User: The target is the response regulator protein VraR.

Target sequence: MSISIVVADDHEVVRSGLASLLKGTAISIVDEASNGEEAVEKAIAHHPDVVLMDIRMPNTDGLGALEKIKKESPNTRVIMLSTYDNPTYVARGVALGAYDYVLKGSSRETIVTAIENAAADQPIAEDSLMNRVRGAMAKRQEAKHSDIPLTNREMQVLRHLALGLSNREIGRSLNISIETVKEHVQNILRKIDVTDRTQAAVWAVRRGLV

Starting minibinder: SIEELRRIERSMEEIYAEIQRLYDLIENIPEEEVELREEWRERFLYLLEVIDILYVMFEMTKEEIRRAQ

Here is the predicted structure of the unmutated complex.
Amino acid sequence: MSISIVVADDHEVVRSGLASLLKGTAISIVDEASNGEEAVEKAIAHHPDVVLMDIRMPNTDGLGALEKIKKESPNTRVIMLSTYDNPTYVARGVALGAYDYVLKGSSRETIVTAIENAAADQPIAEDSLMNRVRGAMAKRQEAKHSDIPLTNREMQVLRHLALGLSNREIGRSLNISIETVKEHVQNILRKIDVTDRTQAAVWAVRRGLV
Amino acid sequence: SIEELRRIERSMEEIYAEIQRLYDLIENIPEEEVELREEWRERFLYLLEVIDILYVMFEMTKEEIRRAQ
């Protein structure tokens, strides 16, 4: 049947171009937004099947709006649109649950298919960057196991580091002094060959310890 | 491409710096600010997920370059 969408982009030319591009399809633009706050308001008002969301808009960026839409209209699927491929935006889109990530310069067929797949909860295109990233993440999770050169207490400290706890919070949780926590942190850094606490937290996440 | 790898590396450096700033802030928040500490911890965990995904993208791009050779 008809697919309802909201188009969110701060450039009227882009919104008009998308409207022209979608003529003759089953896709109906039920409203438009020129910034992230409007995008959220229109998604709540219409509960569209899909929101096409420009990543870069003034005031509230598209990724911030994505997060709010997922919370306030959970059945709405968000496709991020971008002029170019920015690794941080792609990674944030994956982390925040964007359905797909599509370049604005993509063909009509690519854009229409992305909207149709999102509306029908169908797999996104195999060659979509977001699909390849998700596939690689899934394969890595299946393959994870490694010997960790840490004692049991050091492992506990590392897990707490990766949860964002302070030395004081770690000490309280493990019933050890702050000085003992600091000693464990230094030993962890040396044993896993990293230079600071942030690197240790990243190392732990990559190994599936959190 | 090699240029793509460099862009991913720069993105990882930016996220790393933000995570480091959050650690510094978390050490300085009074313990009684429970809601604020939880908000910053949620952001910390989000950024760890983002940098983990960037590492996946980096490894994917390296493998694609190897296969094209």

All structures and outcomes here are predictions, with no affinity measurements behind them. What does the binder replacement E27W do in the first round?

Model: E27W scores about level with the start, which stays the best design so far. On the binder's first helix, Glu27 forms a salt bridge with target Arg197 and a hydrogen bond to the backbone of target Asn167. Tryptophan gives up both but lies against the target's Ser166 and Arg197, so packing may make up for the lost polar contacts.

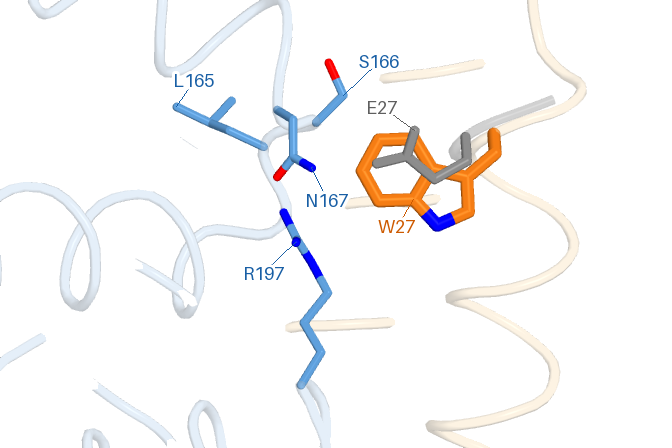
E27W, with the old side chain in gray, the new one in orange, and target Leu165, Ser166, Asn167 and Arg197 in blue. In every panel, a dashed line is a polar contact in that particular model; the text goes by what most predictions agree on, which may be fewer bonds.

User: What about I51H?

Model: I51H scores above the start and is carried forward. At this position on the second helix, isoleucine and histidine both rest against target Val202. Elsewhere, binder Gln20 gains a hydrogen bond to target Asp196, while binder Phe44 and Tyr55 lose some packing. These contacts do not clearly explain the gain.

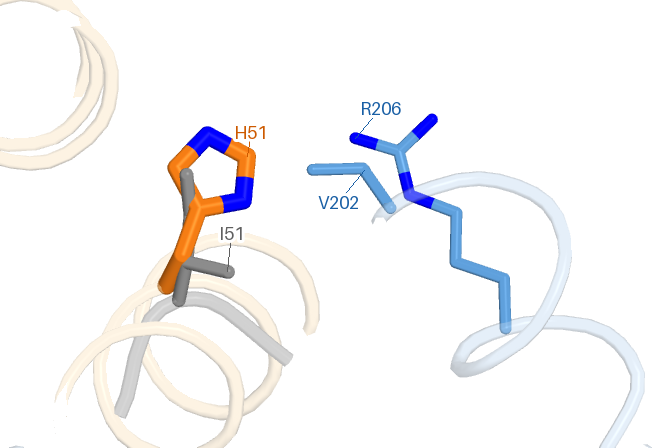
I51H beside target Val202 and Arg206.

User: How does R7L+Q20L+R41H+H51W fare?

Model: It is computed to be unfavorable, so His51 stays. Binder Arg41 had a salt bridge with target Glu169 and a hydrogen bond to the backbone of target Gly164, and the shorter histidine makes neither. The leucines cannot keep the hydrogen bonds to target Tyr84 and Asp196, and position 51 shifts from target Val202 to Arg206. Lost polar contacts are a plausible cause, though no single replacement can be blamed.

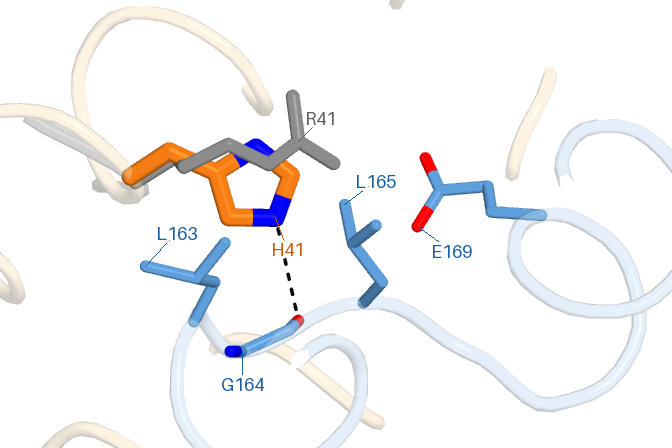
R41H with target Leu163, Gly164, Leu165 and Glu169.

User: And Y23R+Y55E+M57F+E64W?

Model: This set scores far below the best design so far. Binder Arg23 keeps tyrosine's hydrogen bond to the backbone of target Leu161, but leaves target Thr198 and Ala201 and brings a positive charge close to target Arg197. Binder Trp64 drops the salt bridge to target Arg132, and binder Phe57 loses touch with target Pro87. Together these costs may outweigh the new salt bridges from binder Glu55 to target Arg140 and Arg206.

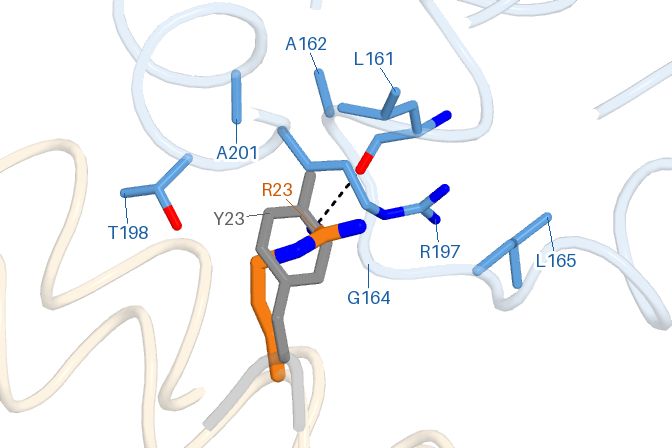
Y23R among target Leu161, Arg197, Thr198 and Ala201.

User: What happens with E27H?

Model: E27H scores about the same as the best design so far and is not kept. Glutamate hydrogen-bonds to target Asn167, whereas histidine only grazes that residue and target Ser166. As with tryptophan, the glutamate's polar contacts appear dispensable.

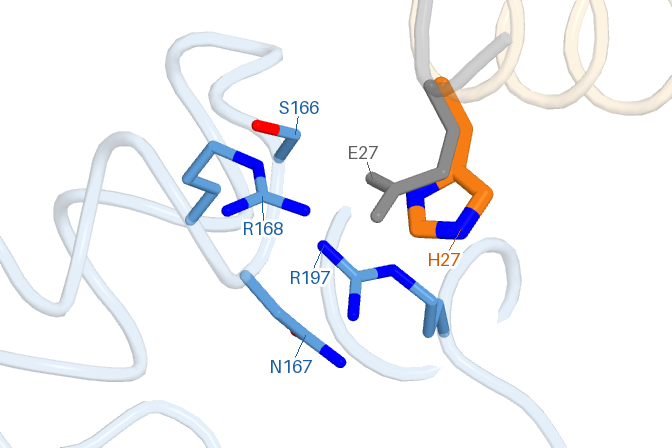
E27H near target Ser166, Asn167, Arg168 and Arg197.

User: And E64N?

Model: It is computed to be neutral, and Glu64 stays. Near the end of the binder's second helix, asparagine loses the salt bridge to target Arg132 and finds no lasting partner. That bridge seems to add little, so its loss alone probably does not explain the round containing E64W.

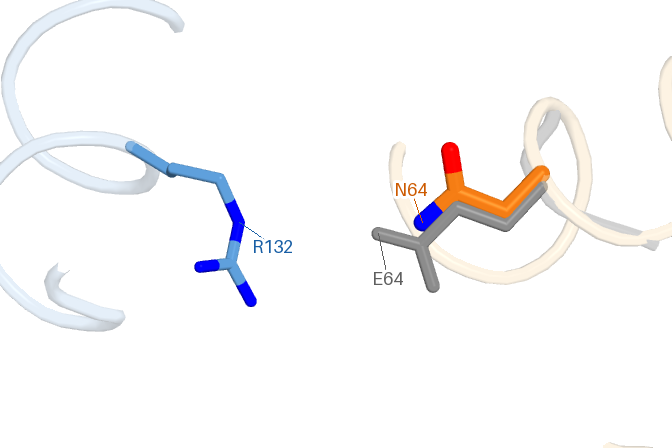
E64N opposite target Arg132.

User: What does L48W do?

Model: L48W scores below the best design so far. In the middle of the second helix, leucine fits against the target's Ala201, Val202 and Val205. Tryptophan keeps these, reaches target Thr198 and hydrogen-bonds to the backbone of target Ala162, while binder Glu27 loses its backbone bond to target Asn167. The large ring may nudge the binder out of position despite the added contacts.

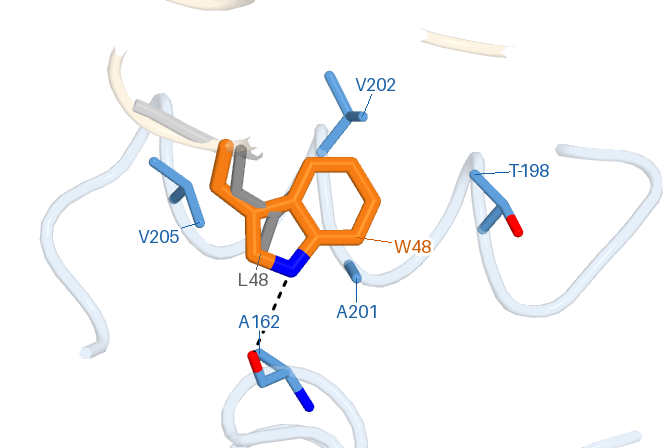
L48W with target Ala162, Thr198, Ala201, Val202 and Val205.

User: How about R7W?

Model: R7W is computed to be unfavorable. Early in the first helix, arginine hydrogen-bonds to target Tyr84 and leans on target Pro87. Tryptophan covers target Asn86 and Pro87 without that bond. Farther along, binder Tyr16 loses its contacts with target Asp196, Thr198 and Gln199, which suggests that the bulk disturbs how the helix sits.

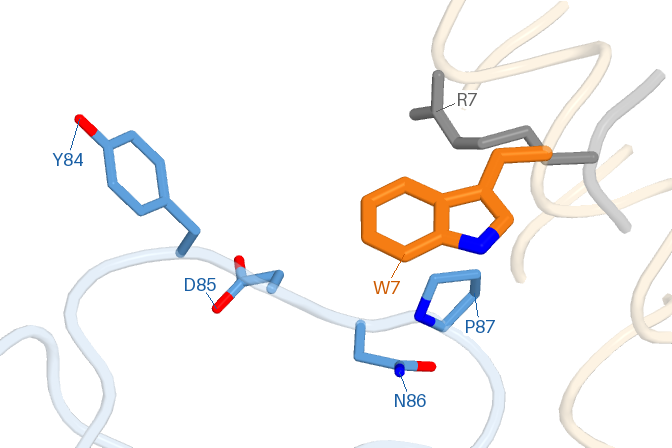
R7W beside target Tyr84, Asp85, Asn86 and Pro87.

User: What comes of Y16D+E31T+R41N+M57F?

Model: The combination is computed to be strongly unfavorable. Binder Asp16 loses tyrosine's packing on target Thr198 and Gln199 and its bond to target Asp196. In the binder's loop, Thr31 touches target Glu169 but gives up salt bridges to target Arg168 and Arg172. Binder Asn41 has no steady contact, and Phe57 again misses target Pro87. M57F appears in both large drops so far, but always with other replacements, so its share is unknown.

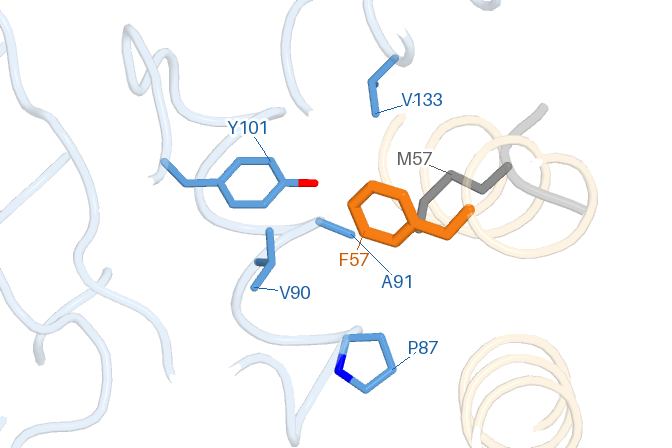
M57F among target Pro87, Val90, Ala91 and Val133.

User: What is the result for E4W?

Model: E4W scores above the best design so far and is kept alongside I51H. Binder Glu4, near the start of the first helix, has no stable contact with the target. Tryptophan settles against the target's Asn86, Pro87 and Leu129. The likely benefit is that its broad ring covers a partly nonpolar patch without sacrificing an existing interaction.

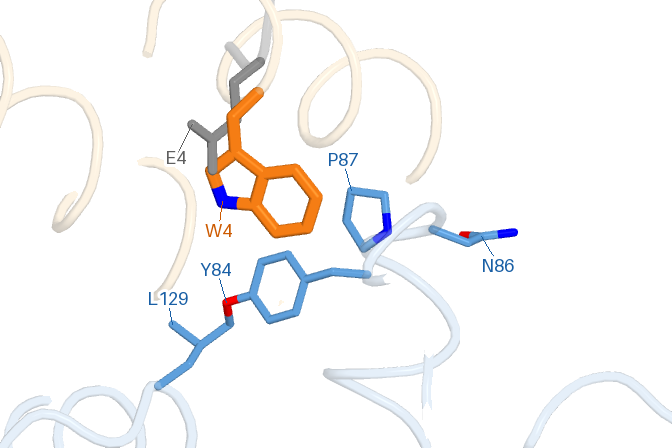
E4W with target Tyr84, Asn86, Pro87 and Leu129.

User: And Y16F+Q20S+Y23S+E42R?

Model: This set is computed to be favorable, and all four replacements are carried forward. Binder Phe16 loses the hydrogen bond to target Asp196 but keeps its ring against target Thr198, Gln199 and Val202. Binder Ser20 bonds to target Thr198, where glutamine bonded to Asp196. Binder Ser23 sheds tyrosine's bonds to target Leu161 and Arg197 and most of its packing, and position 42 has no steady contact before or after. Smaller side chains might let the first helix seat more comfortably, but the contacts leave the gain unexplained.

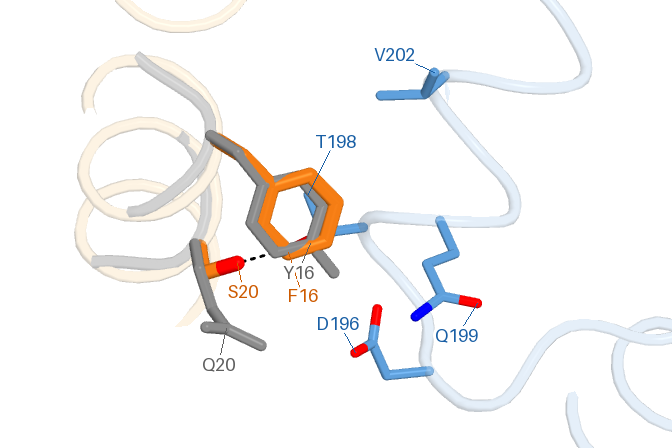
Y16F+Q20S facing target Asp196, Thr198, Gln199 and Val202.

User: How does E31K+E49D+D52S+L54Q do?

Model: It scores far below the best design so far. Binder Lys31 replaces a salt bridge to target Arg172 with a like charge, and binder Ser52 loses the bridge to target Arg140. Binder Gln54 trades nonpolar packing on target Pro87 and Ala91 for a hydrogen bond to target Thr88, while binder Asp49 scarcely reaches target Ala95. Poorer charge pairing and poorer packing could both contribute.

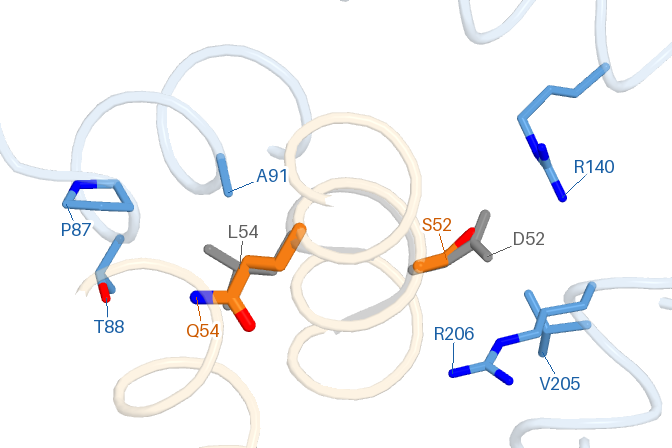
L54Q+D52S with target Pro87, Thr88, Ala91, Arg140 and Val205.

User: What about R7Q+S11A+I19M+Y46F?

Model: The set scores on a par with the best design so far and is not adopted. Binder positions 7, 11 and 46 lose hydrogen bonds to the target's Asp85 backbone, Thr88 and Arg92, respectively. Still, glutamine touches target Pro87, methionine meets target Thr198 as isoleucine did, and phenylalanine lies against target Arg92 and Leu96. The retained packing may matter more than those bonds.

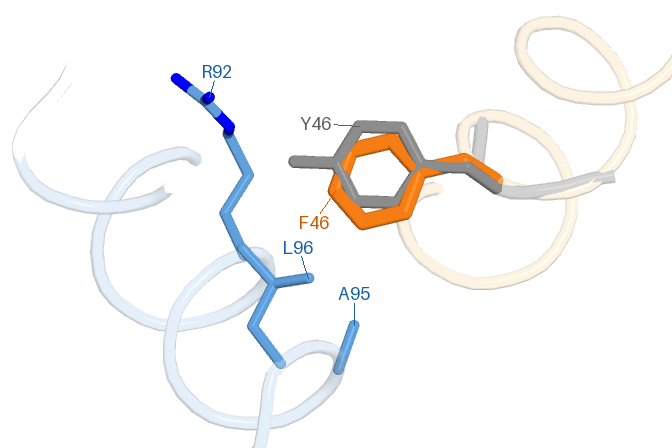
Y46F beside target Arg92, Ala95 and Leu96.

User: And W4R+E31D+D52F+M60E?

Model: This round is computed to be unfavorable. Binder Arg4 swaps tryptophan's packing for a salt bridge with target Asp85, and binder Glu60 leaves target Val133 and Ala136 while pairing with target Arg132. Binder Phe52 makes the opposite trade, packing more widely but losing the bridge to target Arg140. Binder Asp31 still pairs with target Arg172. The new contacts apparently fail to repay the old ones, though the individual effects cannot be separated.

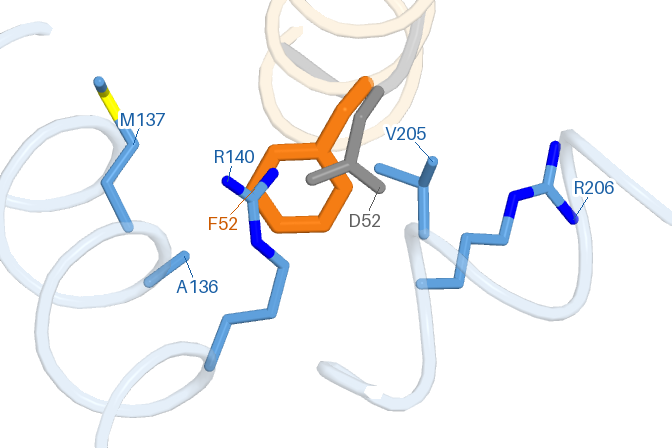
D52F among target Ala136, Met137, Arg140, Val205 and Arg206.

User: What does I19L change?

Model: I19L is computed to make little difference, so Ile19 stays. On the first helix, isoleucine sits against target Thr198, while leucine only brushes it and target Val202. Binder Ser20 also loses its hydrogen bond to Thr198, suggesting some tolerance in this area.

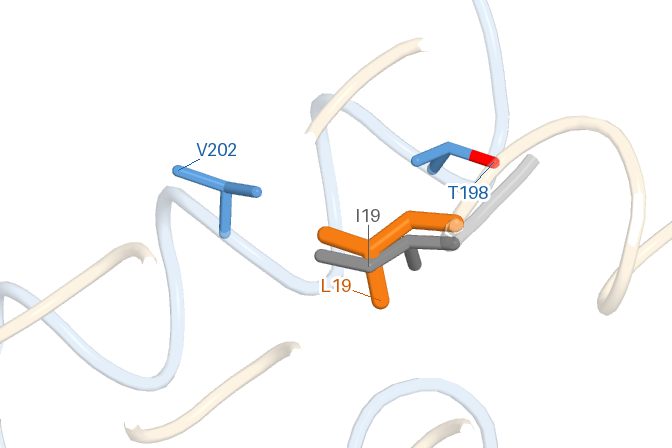
I19L near target Thr198 and Val202.

User: Which design is best overall?

Model: The one carrying E4W+Y16F+Q20S+Y23S+E42R+I51H. It scores far above the start, and its interface is predicted with confidence.

Its sequence is: SIEWLRRIERSMEEIFAEISRLSDLIENIPEEEVELREEWRRRFLYLLEVHDILYVMFEMTKEEIRRAQ

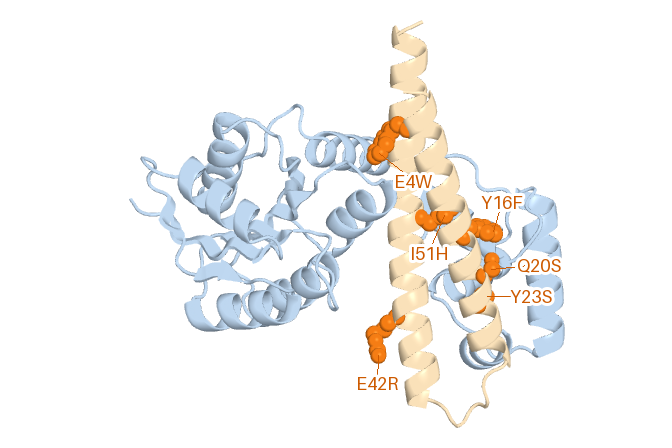
The final complex, with the target in pale blue, the binder in pale orange and side chains that differ from the start as orange spheres.

User: What does this target want from a binder?

Model: The predictions favor a largely nonpolar face on the second helix. Binder Leu48 meets the target's Ala201, Val202 and Val205, with histidine preferred over isoleucine at nearby position 51. Binder Ile53, Leu54, Val56, Met57 and Met60 cover the target patch around Pro87, Ala91, Val133 and Met137, though none of these is varied alone. On the first helix, the predictions favor tryptophan at 4 and, as part of a group, phenylalanine at 16 with serines at 20 and 23.

Around that face, the best design matches charges, with acidic binder residues at 31 and 52 for target Arg172 and Arg140, and binder Arg41 for target Glu169. Support for these pairs comes only from combined replacements, while the glutamates at 27 and 64 look replaceable.

The predictions disfavor tryptophan at 7 or 48, as well as combinations that put positive charges near the target's arginines or make the nonpolar face polar. Extra bulk appears most useful where it reaches uncovered surface and leaves existing contacts intact.